# Designing a minibinder for a Caudoviricetes coil-containing protein

The target is a coil-containing protein from unclassified Caudoviricetes, or possibly one domain of it.

Target sequence: MEITTNYTKAQLKLLINNPVVAQVAQMILCKLVDEANKGSKKPCASFWRQGENWITEEKLMESLELLLNVELIDSFSAGTLTVIVNVNLGE

Starting binder: NIEDRPMNLDEKADLILELEKELRKDFAKKAKKKDPDLKIETSKAGQDFKKVFFNTAIKIAHKSDLSKKEVRKLVKKEMKKFSKKELN

Backbone model:
Amino acid sequence: MEITTNYTKAQLKLLINNPVVAQVAQMILCKLVDEANKGSKKPCASFWRQGENWITEEKLMESLELLLNVELIDSFSAGTLTVIVNVNLGE
Amino acid sequence: NIEDRPMNLDEKADLILELEKELRKDFAKKAKKKDPDLKIETSKAGQDFKKVFFNTAIKIAHKSDLSKKEVRKLVKKEMKKFSKKELN
């Protein structure tokens, strides 16, 4: 399987309880799939630093912290204009 | 009855994992009927199935106070719509 969403039980529990966090995770997955389908060998997901139409900067950063804590993402870094999210995809 | 009472968070997560395995097999069977040479696990259809499944199942499970039986029924209903749309 090229890209998979094999969530751990802990990750699912976070997502079930937190719909906004679940939406962020889904957007990350979609962006990674799109990047991989374009041939990227190290796909990453990016968001506007100020947030998106559907999420504020504060909620986005809170969500990324929670996702980092359950190891659903590897890291994120906030630049001036964008936030870059890195995920260590299995295979 | 365990099937008729609301689930705790642990049970919700367990059910989603159980349903993914069951419905993935069902989807793959239907997809191979239409294209016997299809490698569902690496196909776009298989990847789309997982994305739609988890998004659907998590949203339904978040609606608290649903029983195991009710969540299973709703998830199966929505994924039947997806399978019908995707494979036709």

All structures and binding outcomes here are computed predictions, untested by experiment.

## 1. Ala13Asn

In the starting binder, the first parent sequence, Ala13 of helix 1 rests against target Lys9. Does Ala13Asn raise predicted binding?

Prediction: It doesn't; it lowers it sharply. The variant cannot be placed reliably on the target and is dropped. A polar amide may be hard to accommodate in this close-fitting spot.

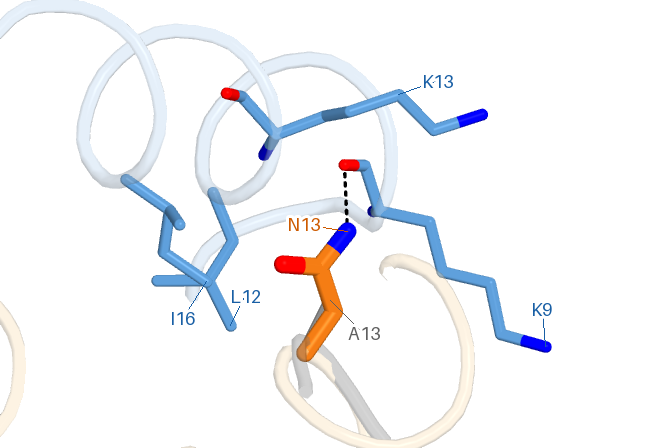
Ala13Asn near target Lys9, Leu12, Lys13 and Ile16, with the old side chain gray, the new one orange and target residues blue. Each close-up shows one of several predicted models, with close polar atoms joined by dashes; the description keeps to bonds found in a majority of the models.

## 2. Leu17Gln/Phe54Tyr

Binder Leu17 touches target Leu12, while Phe54, on helix 2, lies against target Thr5, Tyr7 and Leu12. Is modelled binding tighter, looser or the same with Leu17Gln/Phe54Tyr?

Prediction: Tighter. Both new residues keep contact with target Leu12 and hydrogen-bond to the backbone of target Tyr7, and Tyr54 also bonds to target Asn6. Adding polar groups while preserving packing probably suits this loop, though neither mutation can be credited alone. Both enter the parent sequence.

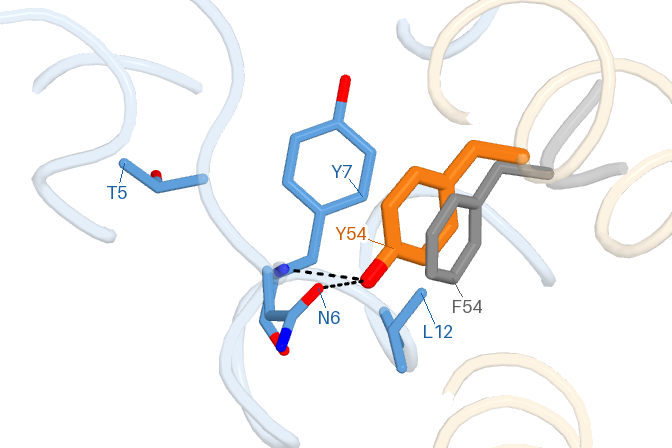
Phe54Tyr with target Thr5, Asn6, Tyr7 and Leu12.

## 3. Leu9Phe/Tyr54Ile

Binder Leu9 contacts target Lys13, Ile16 and Asn17, and Tyr54 engages target Asn6, Tyr7 and Leu12. Does Leu9Phe/Tyr54Ile retain, exceed or fall short of the parent sequence's predicted binding?

Prediction: It falls far short. Phe9 loses target Lys13, and Ile54 keeps only its packing against target Tyr7. Losing the tyrosine's reach and hydrogen bonds is a plausible cause, but Phe9 may contribute. Neither is kept.

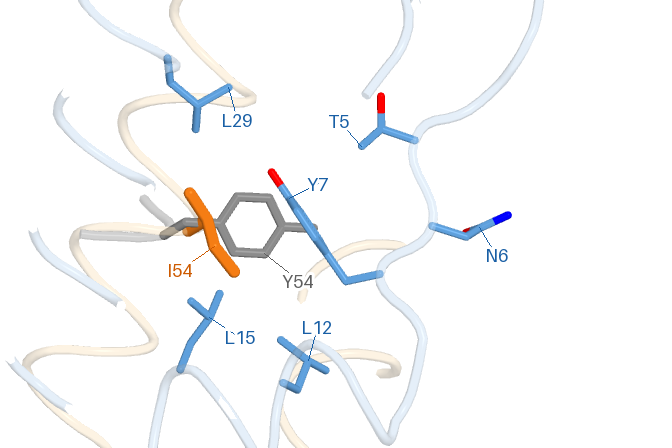
Tyr54Ile with target Asn6, Tyr7, Leu12 and their neighbors.

## 4. Lys50Trp/Asn55Thr

On helix 2, binder Lys50 touches target Thr4 and hydrogen-bonds to Asn6, while binder Asn55 meets target Gln26. Is Lys50Trp/Asn55Thr expected to bind more strongly or more weakly than the parent sequence?

Prediction: More weakly. Trp50 only grazes target Thr5 and Gln26, and Thr55 scarcely reaches Gln26. Binder Tyr54 also loses its bond to the target backbone. The bulky indole may fit the loop poorly, or threonine may be too short. The pair is discarded.

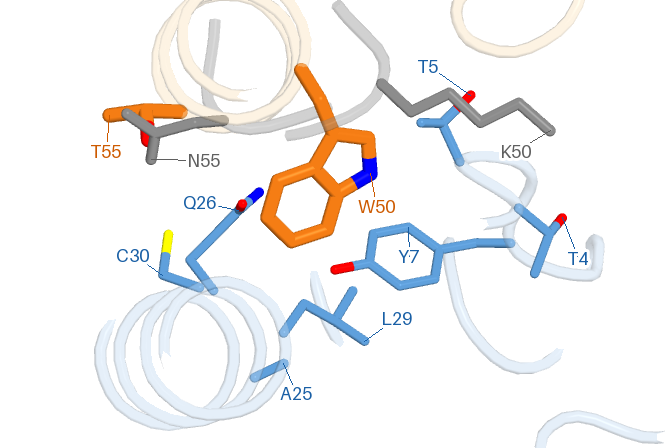
Lys50Trp/Asn55Thr with target residues including Thr4, Thr5 and Gln26.

## 5. Lys51Tyr/Tyr54Gly

Binder Lys51 lies against target Leu29 and Cys30, with a backbone hydrogen bond to Gln26. Binder Tyr54 spans target Asn6, Tyr7 and Leu12. Does Lys51Tyr/Tyr54Gly raise, lower or preserve predicted binding?

Prediction: It lowers it greatly. Tyr51 holds only target Leu29, and Gly54 makes just a faint contact with target Tyr7. Glycine probably leaves a gap and may destabilize the helix, although its effect is not isolated. The parent sequence stands.

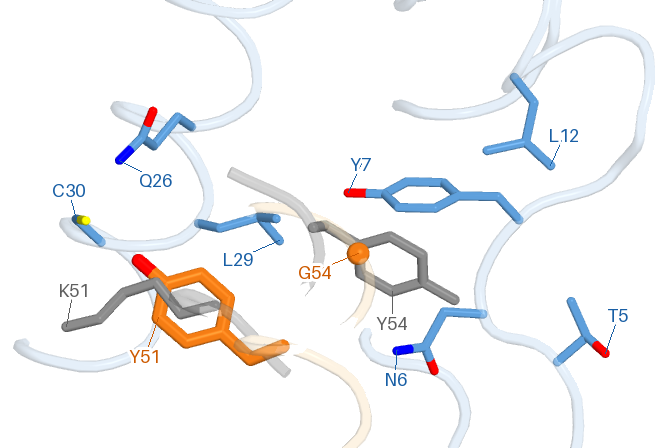
Lys51Tyr/Tyr54Gly with target Asn6, Tyr7, Leu12, Leu29 and nearby residues.

## 6. Ala13Val

Binder Ala13 now nestles against target Lys9 and Leu12. Does Ala13Val improve modelled binding?

Prediction: It doesn't; binding is about flat. Val13 adds contact with target Lys13, but binder Gln17 and Tyr54 lose their bonds to the Tyr7 backbone, perhaps cancelling the gain. Since valine is tolerated and asparagine is not, the site seems to prefer small nonpolar groups. Alanine stays.

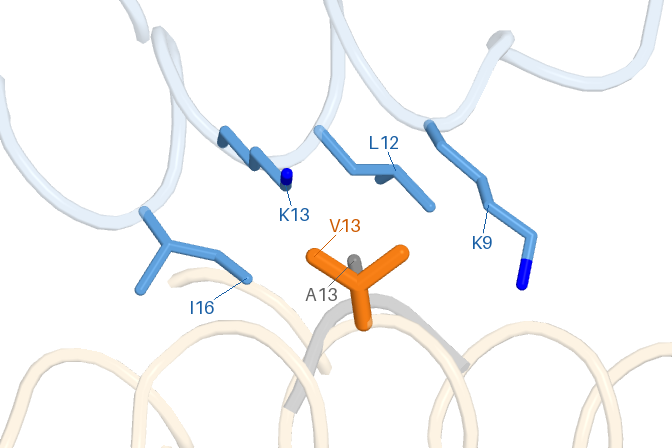
Ala13Val with target Lys9, Leu12, Lys13 and Ile16.

## 7. Lys51Ile

Binder Lys51 sits on the target helix bearing Gln26, Leu29 and Cys30. What is the predicted verdict on Lys51Ile: tighter, looser or the same binding?

Prediction: Tighter. Ile51 contacts target Thr4, and binder Gln47 gains a bond to the backbone of target Ile3, though Gln17 loses its backbone bond. A compact hydrophobic side chain probably suits this largely nonpolar neighborhood better than a charged one. Ile51 is carried forward.

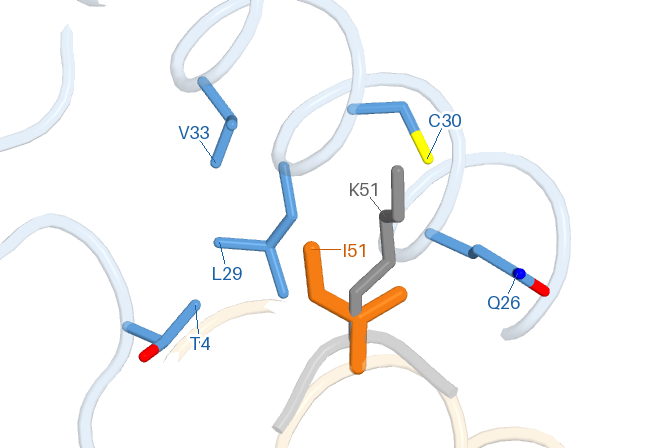
Lys51Ile with target Thr4, Gln26, Leu29, Cys30 and Val33.

## 8. Lys12Ile/Ile58Ala

Binder Lys12 leans on target Ile16, and Ile58, on helix 2, fits among target Tyr7, Leu12, Leu15 and Ile16. Does Lys12Ile/Ile58Ala match, exceed or fall short of the parent sequence in computed binding?

Prediction: It falls far short, with no dependable bound structure. Alanine probably leaves the hydrophobic patch underfilled, but Ile12 could share the blame. Both mutations are dropped.

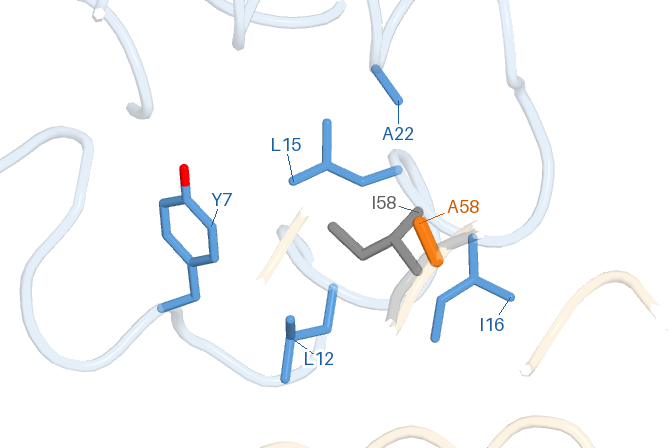
Ile58Ala with target Tyr7, Leu12, Leu15, Ile16 and Ala22.

## 9. Leu9Glu/Ile58Phe

Binder Leu9 covers target Lys13, Ile16 and Asn17, while Ile58 occupies the adjoining hydrophobic patch. Is Leu9Glu/Ile58Phe a stronger or weaker predicted binder than the parent sequence?

Prediction: Weaker. Glu9 hydrogen-bonds to target Asn17 but leaves Ile16. Phe58 keeps the isoleucine's contacts and reaches target Ala22, while binder Tyr54 loses target Asn6. The new contacts may not repay lost hydrophobic cover or a shift caused by the larger ring. Neither mutation is adopted.

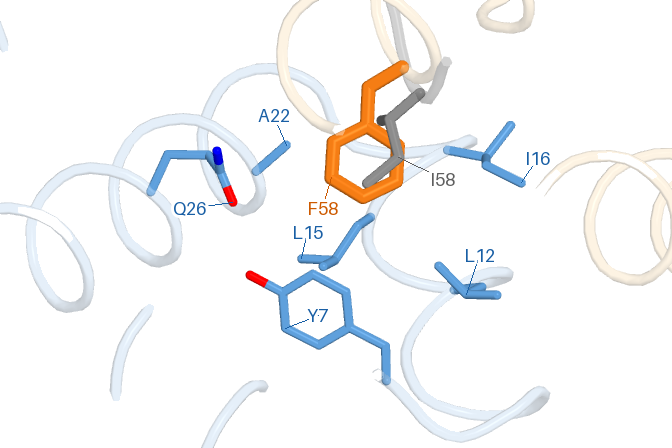
Ile58Phe with target Tyr7, Leu12, Leu15, Ile16, Ala22 and Gln26.

## 10. Glu20Gln/Arg24Gln

On helix 1, binder Glu20 only brushes target Asn6, and Arg24 has no lasting target contact. Does Glu20Gln/Arg24Gln raise, lower or preserve expected binding?

Prediction: It raises it. Gln20 hydrogen-bonds to target Asn6, while Gln24 stays clear of the target. Binder Gln17 regains its backbone bond, Thr42 meets target Met1, and Lys44 forms a salt bridge with target Asp34. An amide that both donates and accepts hydrogen bonds may suit Asn6, but the mutations are not tested separately. Both join the parent sequence.

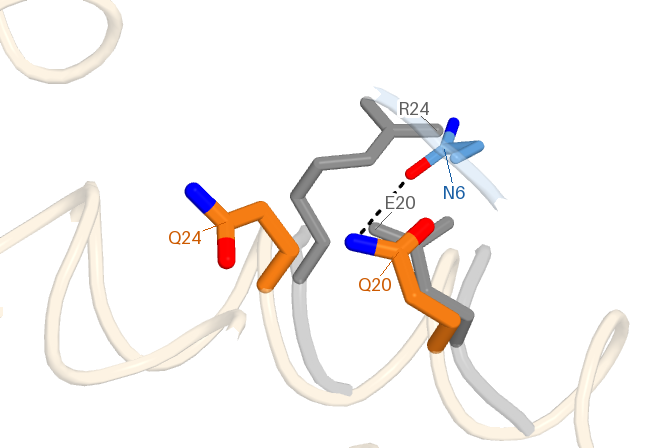
Glu20Gln/Arg24Gln with target Asn6.

## 11. Gln17Arg

Binder Gln17 bonds to the backbone of target Tyr7 and touches target Lys9 and Leu12. Does Gln17Arg strengthen predicted binding?

Prediction: It doesn't; binding is essentially level. Arg17 keeps the packing but loses the hydrogen bond, suggesting that this bond is dispensable when a long side chain maintains contact. Glutamine remains.

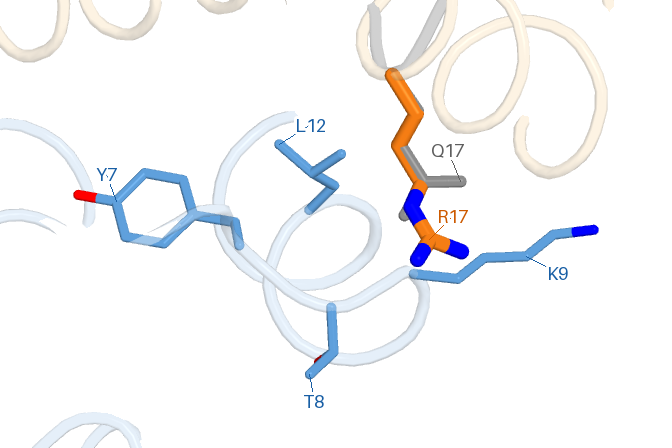
Gln17Arg with target Tyr7, Thr8, Lys9 and Leu12.

## 12. Asp10Tyr/Ala13Gln

Binder Asp10 forms salt bridges with target Lys9 and Lys13, and Ala13 touches target Lys9 and Leu12. Is computed binding tighter, looser or the same with Asp10Tyr/Ala13Gln?

Prediction: Much looser. No trustworthy binding arrangement emerges. Tyrosine removes the charge facing the lysines, and glutamine puts an amide where asparagine also fares badly. Either could be responsible, and both are discarded.

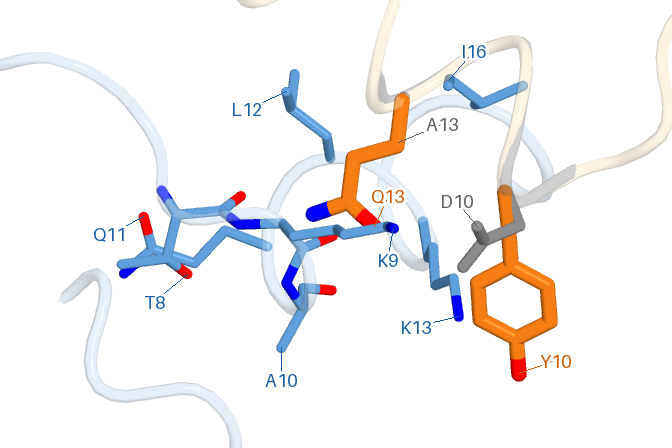
Asp10Tyr/Ala13Gln overlaid on the parent's pose, with target residues including Lys9, Leu12 and Lys13.

## 13. Ile51Phe/Tyr54Arg

Binder Ile51 contacts target Thr4, Leu29 and Cys30, and Tyr54 engages target Asn6, Tyr7 and Leu12. Does Ile51Phe/Tyr54Arg retain, exceed or fall short of the parent sequence's modelled binding?

Prediction: It falls short by a wide margin. Phe51 trades target Thr4 for Gln26. Arg54 hydrogen-bonds to target Tyr7 and the Thr5 backbone but abandons Asn6 and Leu12. New polar bonds may be a poor substitute for the ring's fit, though Phe51 could also matter. The parent sequence is unchanged.

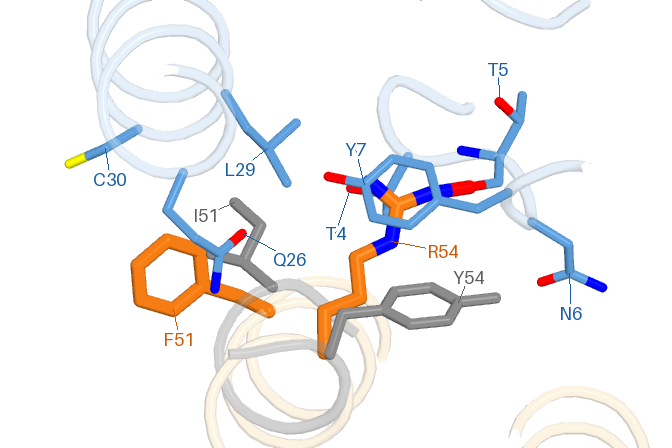
Ile51Phe/Tyr54Arg with target Thr4, Thr5, Asn6, Tyr7, Gln26, Leu29 and Cys30.

## 14. Ile51Lys

Binder Ile51 links target Thr4 with Leu29 and Cys30. Is Ile51Lys, which restores the starting residue, predicted to bind more strongly or more weakly than the parent sequence?

Prediction: More weakly. Lys51 keeps target Leu29 and Cys30 but misses Thr4, and the salt bridge from binder Lys44 to target Asp34 disappears. As in variant 7, a compact nonpolar residue seems the better fit, so isoleucine stays.

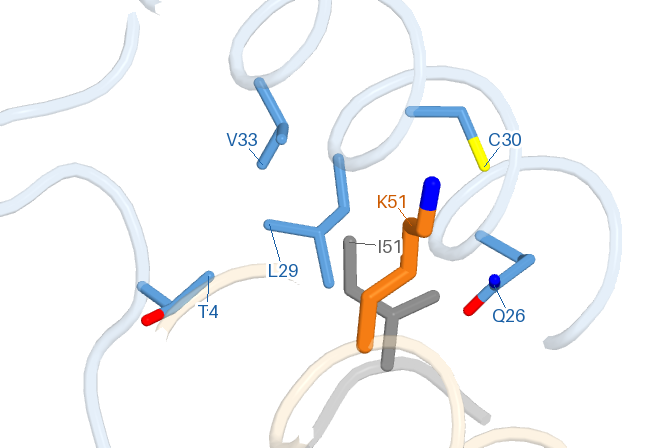
Ile51Lys with target Thr4, Gln26, Leu29, Cys30 and Val33.

## 15. Ile16Arg/Gln17Asp

The binder's Ile16 presses against the target's Leu12 and Ile16, while binder Gln17 contacts target Tyr7, Lys9 and Leu12. Does Ile16Arg/Gln17Asp raise, lower or preserve predicted binding?

Prediction: It lowers it drastically, leaving no reliable model of the complex. Arginine brings charge onto a hydrophobic surface, and aspartate is probably too short to pack as glutamine or arginine does. Their effects cannot be separated, and neither is kept.

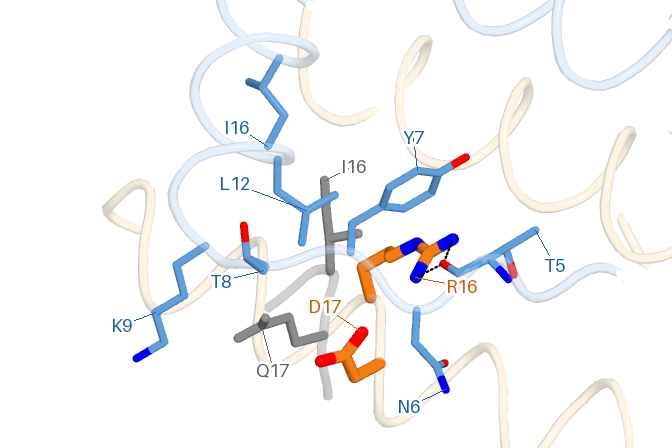
Ile16Arg/Gln17Asp with target Tyr7, Lys9, Leu12, Ile16 and nearby residues.

## 16. Asp14Trp/Lys50His

Binder Asp14 forms a salt bridge with target Lys9. Binder Lys50 lies along target Thr4 and Thr5 and bonds to Asn6. Does Asp14Trp/Lys50His increase expected binding?

Prediction: It doesn't; binding is about the same. Trp14 only skims target Lys9, which also loses its salt bridge to binder Asp10. His50 keeps the threonine contacts without the Asn6 bond. These polar links appear dispensable here, unless the mutations offset each other. The parent sequence stands.

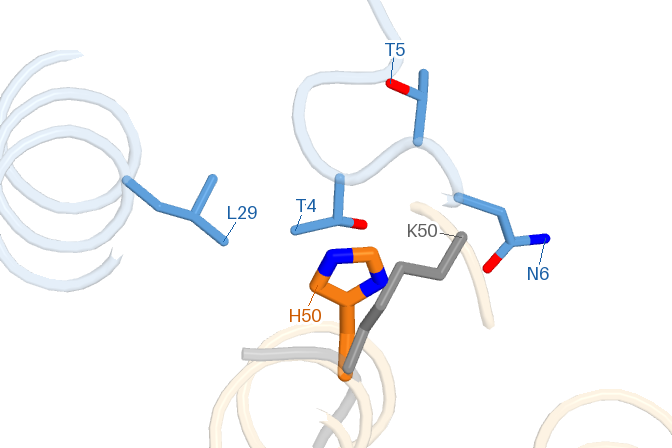
Lys50His with target Thr4, Thr5, Asn6 and Leu29.

## 17. Lys50Ser

Binder Lys50 reaches target Thr4, Thr5 and Asn6. Is modelled binding tighter, looser or the same with Lys50Ser?

Prediction: Far looser. Ser50 hardly reaches the threonines, and the links from binder Thr42 to target Met1 and Lys44 to target Asp34 vanish. Histidine also lacks the Asn6 bond yet is tolerated in variant 16, so lost packing is the likelier cause. Lysine is retained.

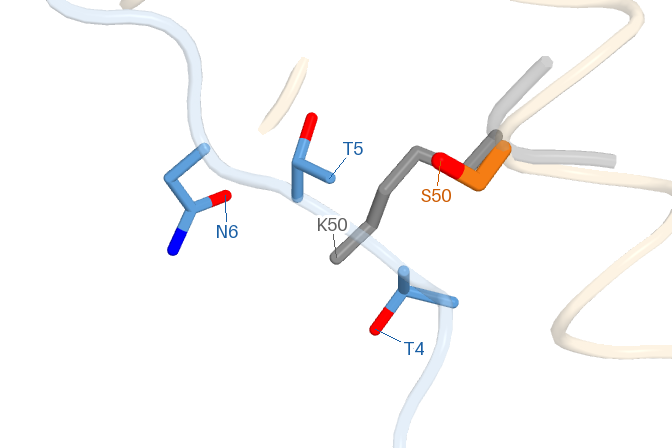
Lys50Ser with target Thr4, Thr5 and Asn6.

## The resulting design

The best design is variant 10, carrying Leu17Gln/Glu20Gln/Arg24Gln/Lys51Ile/Phe54Tyr. It is predicted to bind far better than the starting binder, with a confidently modelled interface.

Final binder: NIEDRPMNLDEKADLIQELQKELQKDFAKKAKKKDPDLKIETSKAGQDFKIVFYNTAIKIAHKSDLSKKEVRKLVKKEMKKFSKKELN

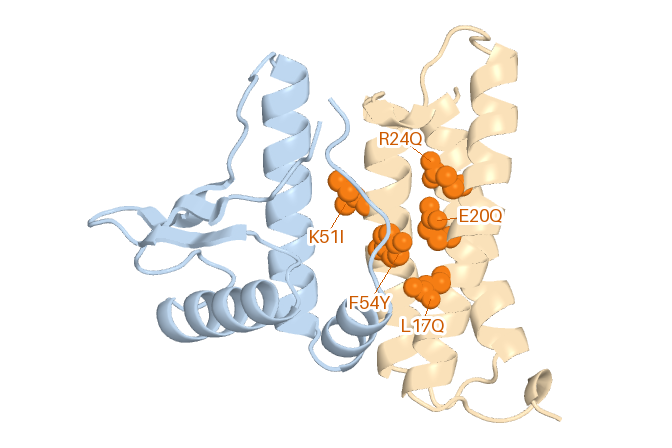
The final complex, with the target pale blue, the binder pale orange and side chains that differ from the start as orange spheres.

## What this target wants

The predictions favor hydrophobic cover for target Leu12, Leu15 and Ile16, supplied by binder Leu9, Ile16 and Ile58, with a small nonpolar residue at binder position 13. Isoleucine is favored over lysine at position 51, between target Thr4 and Leu29.

Along the target's N-terminal loop, they favor packing combined with hydrogen bonding: binder Tyr54, Gln20, a long side chain at 17, and lysine or possibly histidine at 50. Binder Asp10 and Lys44 supply complementary charges at the edges, though their individual value is untested.

The predictions argue most directly against asparagine at binder position 13 and serine at 50. Paired mutations also suggest avoiding charge at 9 or 16, aspartate at 17, a much smaller or larger residue at 58, and loss of the aromatic ring at 54.